User: I want to understand a largely helical stretch of surface on a bacterial NifU family protein, the patch that an antibody Fv covers.

The target sequence is: MSEPANTQPVSISPTKAPDPDGTPAEIDVKLLEETLDYIRPAVQMDGGDLVLLGVEDGTVNLQMVGACGGCPLSMMTLKTGIERILTDRVPGVTEVNAVA

The starting Fv is: VH: QVQLVQSGAEVKKPGSSVKVSCKASGYTFTDDVMSWVRQAPGQGLEYLGIIYPKTGETNYNEKFKGRVTITADKSTSTAYMELSSLRSEDTAVYYCAREILEPGSLLPSIDVWGQGTMVTVSS VL: DVVMTQSPLSLPVTLGQPASISCRSSQSLWNNPLIRALYWFQQRPGQSPRRLIYEVSNRSSGVPDRFSGSGSGTDFTLKISRVEAEDVGVYYCMQNFHLPPTFGQGTKLEIK

Modelled complex:
Amino acid sequence: MSEPANTQPVSISPTKAPDPDGTPAEIDVKLLEETLDYIRPAVQMDGGDLVLLGVEDGTVNLQMVGACGGCPLSMMTLKTGIERILTDRVPGVTEVNAVA
Amino acid sequence: QVQLVQSGAEVKKPGSSVKVSCKASGYTFTDDVMSWVRQAPGQGLEYLGIIYPKTGETNYNEKFKGRVTITADKSTSTAYMELSSLRSEDTAVYYCAREILEPGSLLPSIDVWGQGTMVTVSS
Amino acid sequence: DVVMTQSPLSLPVTLGQPASISCRSSQSLWNNPLIRALYWFQQRPGQSPRRLIYEVSNRSSGVPDRFSGSGSGTDFTLKISRVEAEDVGVYYCMQNFHLPPTFGQGTKLEIK
Repeated sequence: MSEPANTQPVSISPTKAPDPDGTPAEIDVKLLEETLDYIRPAVQMDGGDLVLLGVEDGTVNLQMVGACGGCPLSMMTLKTGIERILTDRVPGVTEVNAVA
Repeated sequence: QVQLVQSGAEVKKPGSSVKVSCKASGYTFTDDVMSWVRQAPGQGLEYLGIIYPKTGETNYNEKFKGRVTITADKSTSTAYMELSSLRSEDTAVYYCAREILEPGSLLPSIDVWGQGTMVTVSS
Repeated sequence: DVVMTQSPLSLPVTLGQPASISCRSSQSLWNNPLIRALYWFQQRPGQSPRRLIYEVSNRSSGVPDRFSGSGSGTDFTLKISRVEAEDVGVYYCMQNFHLPPTFGQGTKLEIK
């Protein structure tokens, strides 16, 4: 497995305190990173990787490194599966934008 | 309701080709994957290959590479499997099957099968 | 190719009694919980296959809860807690973790 090249983590904002009326907090970046680490081994088994590029307004921007023409995972299917997992497990995530 | 309706039975001579169609309904054809599987009489199941209809990308079982061609027509929601240079051991029922990506999974798999198309290869 | 070996190949069962079918893969299928690449299909006489269990242990919609799947690594099991007449048919396991996807040779369940 190669490590992601020279990508620095996006600066992580502290979790905001909830408003008095119970408005949901911003995306928990620690939970996001933990969830991505849970996913990453499945992607890495075919020589790929995931790099977190940042988070904007509920959109998680990922770089998906290492396509494989003969592997069981396609880019489109993989993006869809990751998006479902993140939206289910990380409050505030609404979509994934995947780039190669 | 999801349905996969295949073309009718075929009788072919050795050395010829067969093309089986699979018309999909009850879902968005380009959202999912289509695979092809065969079953020789009284035998088990054997995977041929897949197509991603949105892109036309295919992946074939190496055993059949060079003889099998899988295509899709998005405008008619129909997948096709063509097997060339037919031999008597290619006599089988040929199935199309939809593959879907289940929630929480990264690997699509078969959830619905077509009714099957019998292909008989005899001299 | 990964060989999927089912046992038994013929399974006569008395109505109302449990049945158990084993499926063993020649290579490990289970390295990551997000890729649970073992499936069970039922083929009733004269019909196309029908999915029973996906991803080791999940029942497909409309499959009775008397069917259950379990296992990991190389060893997997389909259980029927109380066999009914409609359960007659051939049962296949399948893996799609290693390409190409491969099926077991089938287990024919009959009522004796």

What does that surface offer, and how does the Fv sit on it?

Reply: It mixes nonpolar side chains with threonines and arginine. The Fv's light chain (LC) lies against target Y38, I39, A42 and M45 and reaches G70, C71 and P72. Its heavy chain (HC) covers target P72, M76, T77, L78, T80, G81 and R84. Binder residues carry HC or LC here, and numbering runs sequentially along each chain. All the structures and outcomes we discuss are computed, and none is measured in an experiment.

User: What happens with L to E at position 101 of the HC, together with P to Y at position 33 of the LC?

Reply: Predicted affinity is far lower than for the parent, meaning the best design so far. In the parent, HC L101 rests on target T80 and has a backbone hydrogen bond to R84, while LC P33 only grazes target Y38. The variant has no reliable pose, so its contacts are unknown. Burying a charge in place of leucine may be costly, but the two changes cannot be separated. Neither is kept.

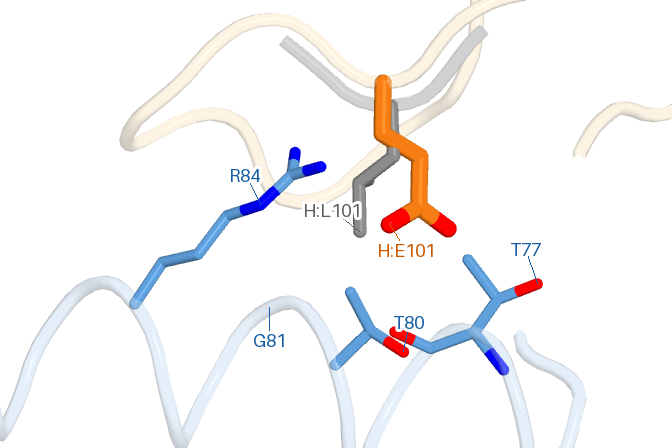
L to E at HC position 101, with the variant laid onto the parent's pose, shows the old side chain in gray, the new in orange, and target T77, T80, G81 and R84 in blue. Throughout, dashed lines are the polar contacts of just the one model drawn; the text counts only contacts that most of the models share.

User: How about L to H at position 101 of the HC, with L to F at position 34 of the LC?

Reply: This pair lowers predicted affinity. It replaces two contacting leucines, HC L101 on target T80 and LC L34 on target Y38 and I39. The variant cannot be placed with confidence, so contacts do not explain the drop. The starting design remains the parent.

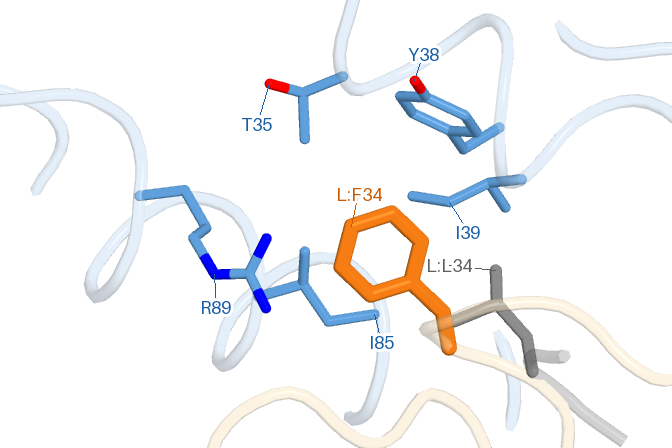
L to F at LC position 34 appears with target T35, Y38, I39, I85 and R89.

User: What does G to D at position 104 of the HC do?

Reply: Predicted affinity is higher. Glycine, lacking a side chain, only brushes target I85, whereas aspartate forms a salt bridge with target R89. Pairing a negative carboxylate with that positive arginine is the likely source of the gain. HC D104 is carried forward.

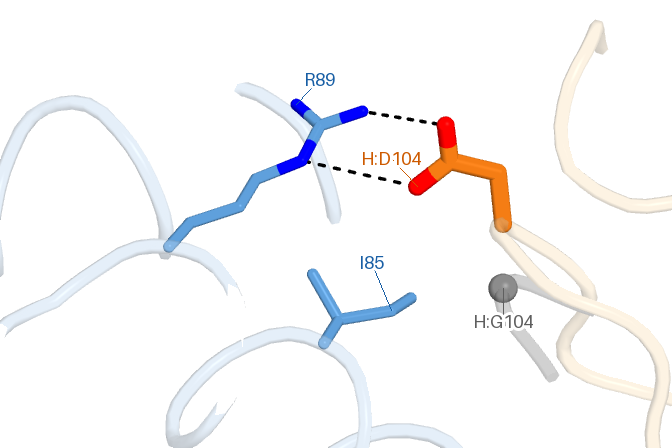
G to D at HC position 104 is shown beside target I85 and R89.

User: And L to F at position 101 of the HC?

Reply: The variant has higher predicted affinity and becomes the parent. Leucine lies on target T80 with a backbone hydrogen bond to R84; phenylalanine spreads across target T77, T80, G81 and R84. A glycine leaves a shallow spot on a helix, which plausibly suits a flat ring. Elsewhere, target R84 gains a backbone hydrogen bond with HC D31 and a salt bridge with HC D32, and HC E57 settles against target M76.

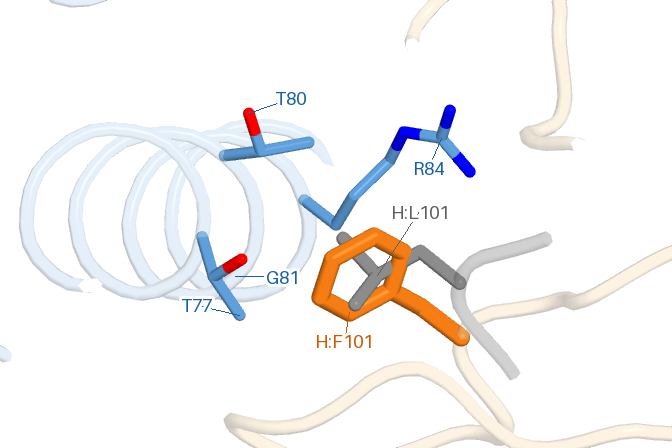
Target T77, T80, G81 and R84 are drawn around L to F at HC position 101.

User: What about I to L at position 35 of the LC?

Reply: Predicted affinity is about the same. Isoleucine touches target A42, and leucine touches both A42 and M45. The two side chains match in size and are similarly nonpolar, and the added contact apparently counts for little. The parent keeps LC I35.

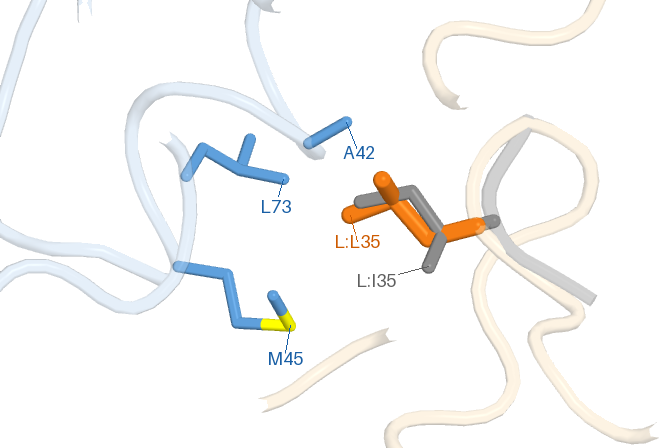
I to L at LC position 35 is seen with target A42, M45 and L73.

User: Suppose we take F to H at position 101 of the HC and I to Y at position 35 of the LC?

Reply: That gives lower predicted affinity. HC H101 hydrogen bonds to target T80 and still lies over T80, G81 and R84, but lacks phenylalanine's contact with T77. LC Y35 meets target L73 instead of A42.

The neighbors rearrange too. HC I50 reaches target M76, HC K54 forms a salt bridge with target E83, and HC Y52 moves its hydrogen bond from target T77 to E83. LC L34 loses target I85, and LC F97 loses target M45. The smaller, more polar histidine may cover the helix less well, though either change could be responsible. The parent stands.

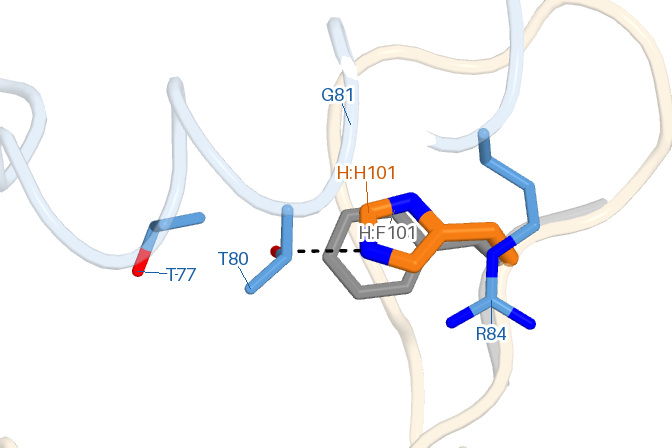
F to H at HC position 101 is shown against target T77, T80, G81 and R84.

User: How does the LC respond to W to P at position 30 plus I to L at position 35?

Reply: Predicted affinity comes out higher, and both changes are kept. LC W30 has no consistent contact with the target, while proline sits against target M45, which LC F97 gives up. LC L35 touches target A42, just as isoleucine does. Since that leucine alone makes little difference on the same parent, the proline probably drives the gain, by itself or with the leucine. Its compact nonpolar ring seems a good partner for methionine.

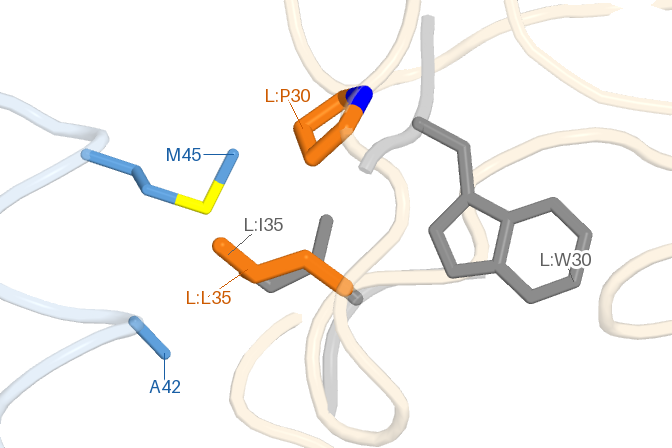
W to P at LC position 30 and I to L at LC position 35 appear with target A42 and M45.

User: What comes of Y to K at position 52 of the HC?

Reply: Predicted affinity is essentially unchanged. Tyrosine lies against target M76 and T77 and hydrogen bonds to T77. Lysine stays on M76 and hydrogen bonds to target T80 instead. HC E57 also gains a salt bridge with target K79, HC D104 leans on target Y38, and LC L99 meets target L73. The gains and losses appear to cancel, and HC Y52 stays.

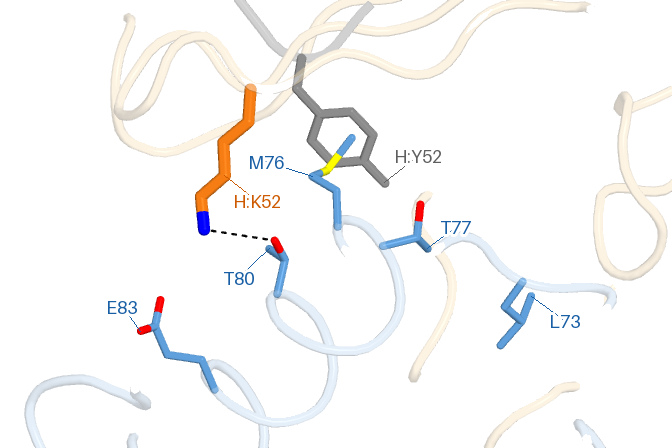
Y to K at HC position 52 is drawn with target L73, M76, T77, T80 and E83.

User: And Y to L at position 52 of the HC, combined with L to Y at position 34 of the LC?

Reply: Here predicted affinity is much lower. HC L52 keeps target M76 but loses T77, having no hydroxyl for the hydrogen bond. In the parent, LC L34 nestles among target Y38, I39, A42 and I85; tyrosine holds all but A42. HC L106 also comes off target G81, and LC N32 off target M45. The missing hydrogen bond and a bulky ring in a spot that fits leucine could both contribute. Neither change is kept.

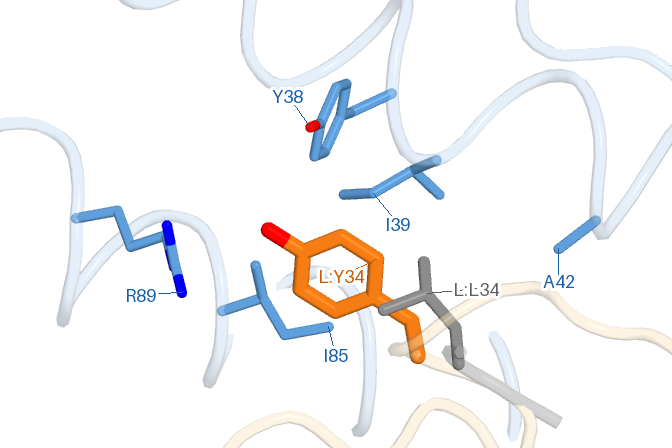
L to Y at LC position 34 is shown with target Y38, I39, A42, I85 and R89.

User: What about E to K at position 57 of the HC, with L to V at position 34 of the LC?

Reply: The result is far lower predicted affinity, and the pose shifts. HC E57 rests on target M76, whereas lysine forms a salt bridge with target D37. LC V34 leaves the leucine's site around target Y38 and I39 and only skims T77 and G81. HC Y52 loses target M76 and its hydrogen bond to T77, and HC F101 loses T77 as well. The charge reversal, the shorter side chain or both may unseat the binder, and the new salt bridge evidently does not compensate. The parent is retained.

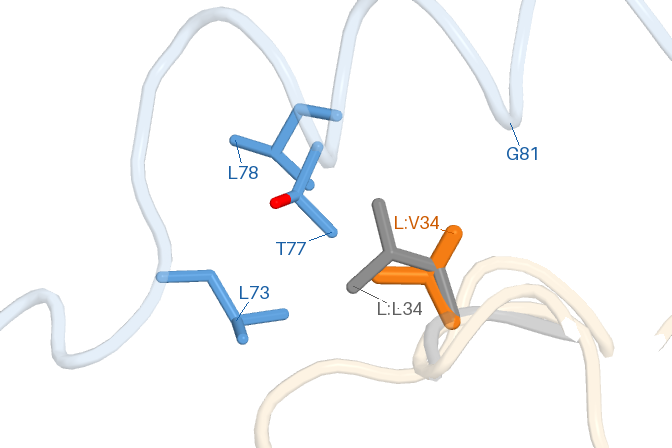
L to V at LC position 34, with the old binder laid onto the new pose, appears with target L73, T77, L78 and G81.

User: What does D to G at position 104 of the HC give?

Reply: It lowers predicted affinity. In this parent, aspartate has a hydrogen bond to target Y38 as well as its salt bridge with R89. Glycine loses both and makes only glancing contact with target I85. This agrees with the opposite change earlier and suggests that the carboxylate matters in both settings, so HC D104 stays.

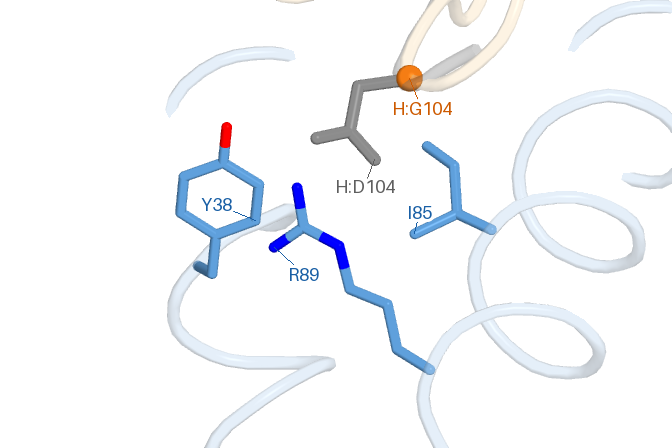
Target Y38, I85 and R89 accompany D to G at HC position 104.

User: How about F to P at position 101 and S to R at position 105, both in the HC?

Reply: Predicted affinity is lower by a wide margin. Of the target residues under phenylalanine, proline retains only R84, leaving T77, T80 and G81. HC R105, like the serine, hardly reaches target G81 and I85. HC Y52 trades its hydrogen bond to target T77 for one to E83, HC K54 pairs with E83, HC I50 gains target M76, and LC L34 loses target I85. Losing the aromatic ring is a plausible cause, but proline's rigid backbone or the added positive charge may also matter. Both changes are dropped.

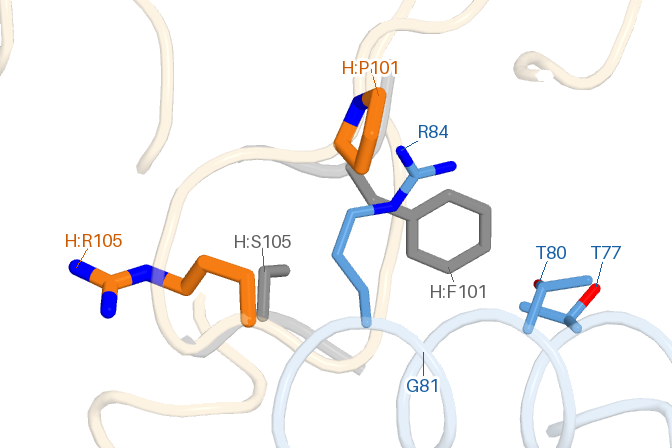
F to P at HC position 101 and S to R at HC position 105 are shown with target T77, T80, G81 and R84.

User: What happens with L to F at position 34 of the LC by itself?

Reply: This variant's predicted affinity is lower. Phenylalanine keeps the leucine's contacts with target Y38, I39 and I85 but loses A42, as tyrosine does. With no second change involved, the drop traces to this position, where a branched aliphatic side chain seems to fit better than a broad ring. LC L34 remains.

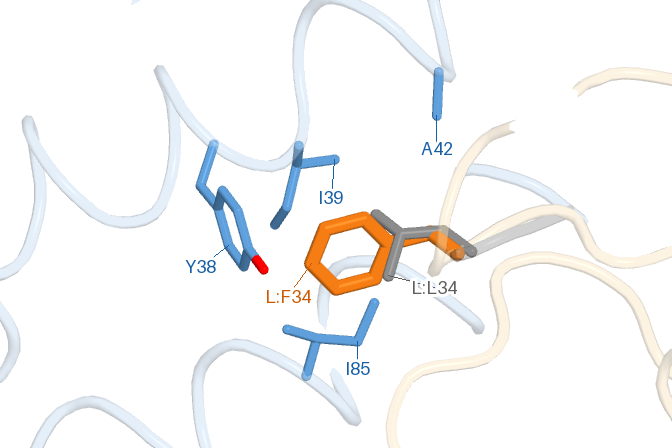
L to F at LC position 34 is drawn among target Y38, I39, A42 and I85.

User: And D to E at position 104 of the HC?

Reply: Predicted affinity holds roughly level. Glutamate makes the same hydrogen bond to target Y38 and the same salt bridge with R89, so the acidic group appears to matter more than the exact length. The parent keeps aspartate.

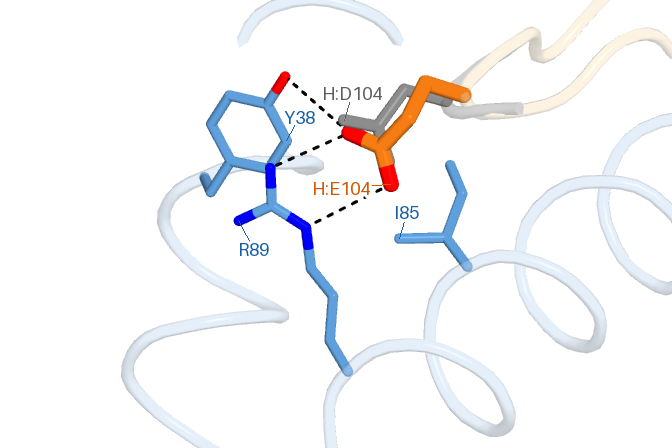
D to E at HC position 104 appears beside target Y38, I85 and R89.

User: What about T to S at position 55 of the HC?

Reply: There is no appreciable difference in predicted affinity. Both side chains scarcely touch target M76, so threonine's extra methyl group probably does little at the interface. HC T55 stays.

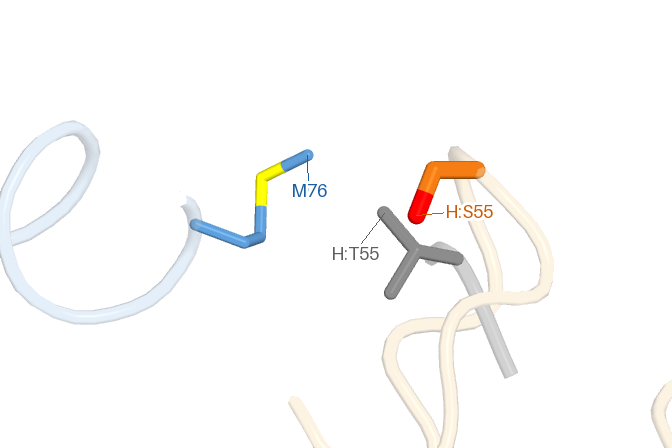
T to S at HC position 55 is shown with target M76.

User: Which design ranks highest overall?

Reply: It is the current parent: VH: QVQLVQSGAEVKKPGSSVKVSCKASGYTFTDDVMSWVRQAPGQGLEYLGIIYPKTGETNYNEKFKGRVTITADKSTSTAYMELSSLRSEDTAVYYCAREIFEPDSLLPSIDVWGQGTMVTVSS VL: DVVMTQSPLSLPVTLGQPASISCRSSQSLPNNPLLRALYWFQQRPGQSPRRLIYEVSNRSSGVPDRFSGSGSGTDFTLKISRVEAEDVGVYYCMQNFHLPPTFGQGTKLEIK

It carries L to F at position 101 and G to D at position 104 in the HC, with W to P at position 30 and I to L at position 35 in the LC. Its predicted affinity is far higher than the starting design's, and its interface is modelled with confidence.

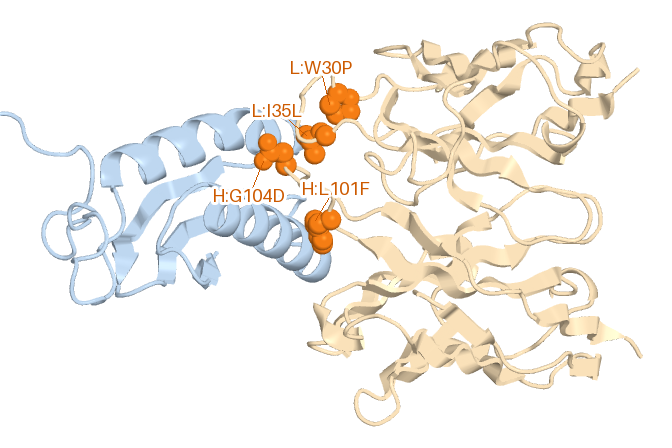
The whole final complex shows the target in pale blue and the binder in pale orange, with side chains that differ from the start as orange spheres.

User: So what does this target want from a binder?

Reply: The predictions favor a nonpolar aromatic ring at HC position 101, lying across target T77, T80, G81 and R84, and either acidic residue at HC position 104 to engage target R89 and Y38. They favor leucine at LC position 34, among target Y38, I39, A42 and I85, and proline at LC position 30 against target M45, alongside an aliphatic LC position 35 on target A42.

HC L106 on target I39, G81, I82 and I85, LC N32 on target A42 and M45, and HC E57 on target M76 also support the modelled interface, though no variant isolates them. HC position 52 accepts tyrosine or lysine, each touching target M76 and hydrogen bonding to a target threonine, and HC position 55 tolerates serine.

The predictions argue against glycine at HC position 104 and phenylalanine at LC position 34. With less certainty, because the changes come in pairs, they also disfavor glutamate, histidine or proline at HC position 101 and tyrosine or valine at LC position 34.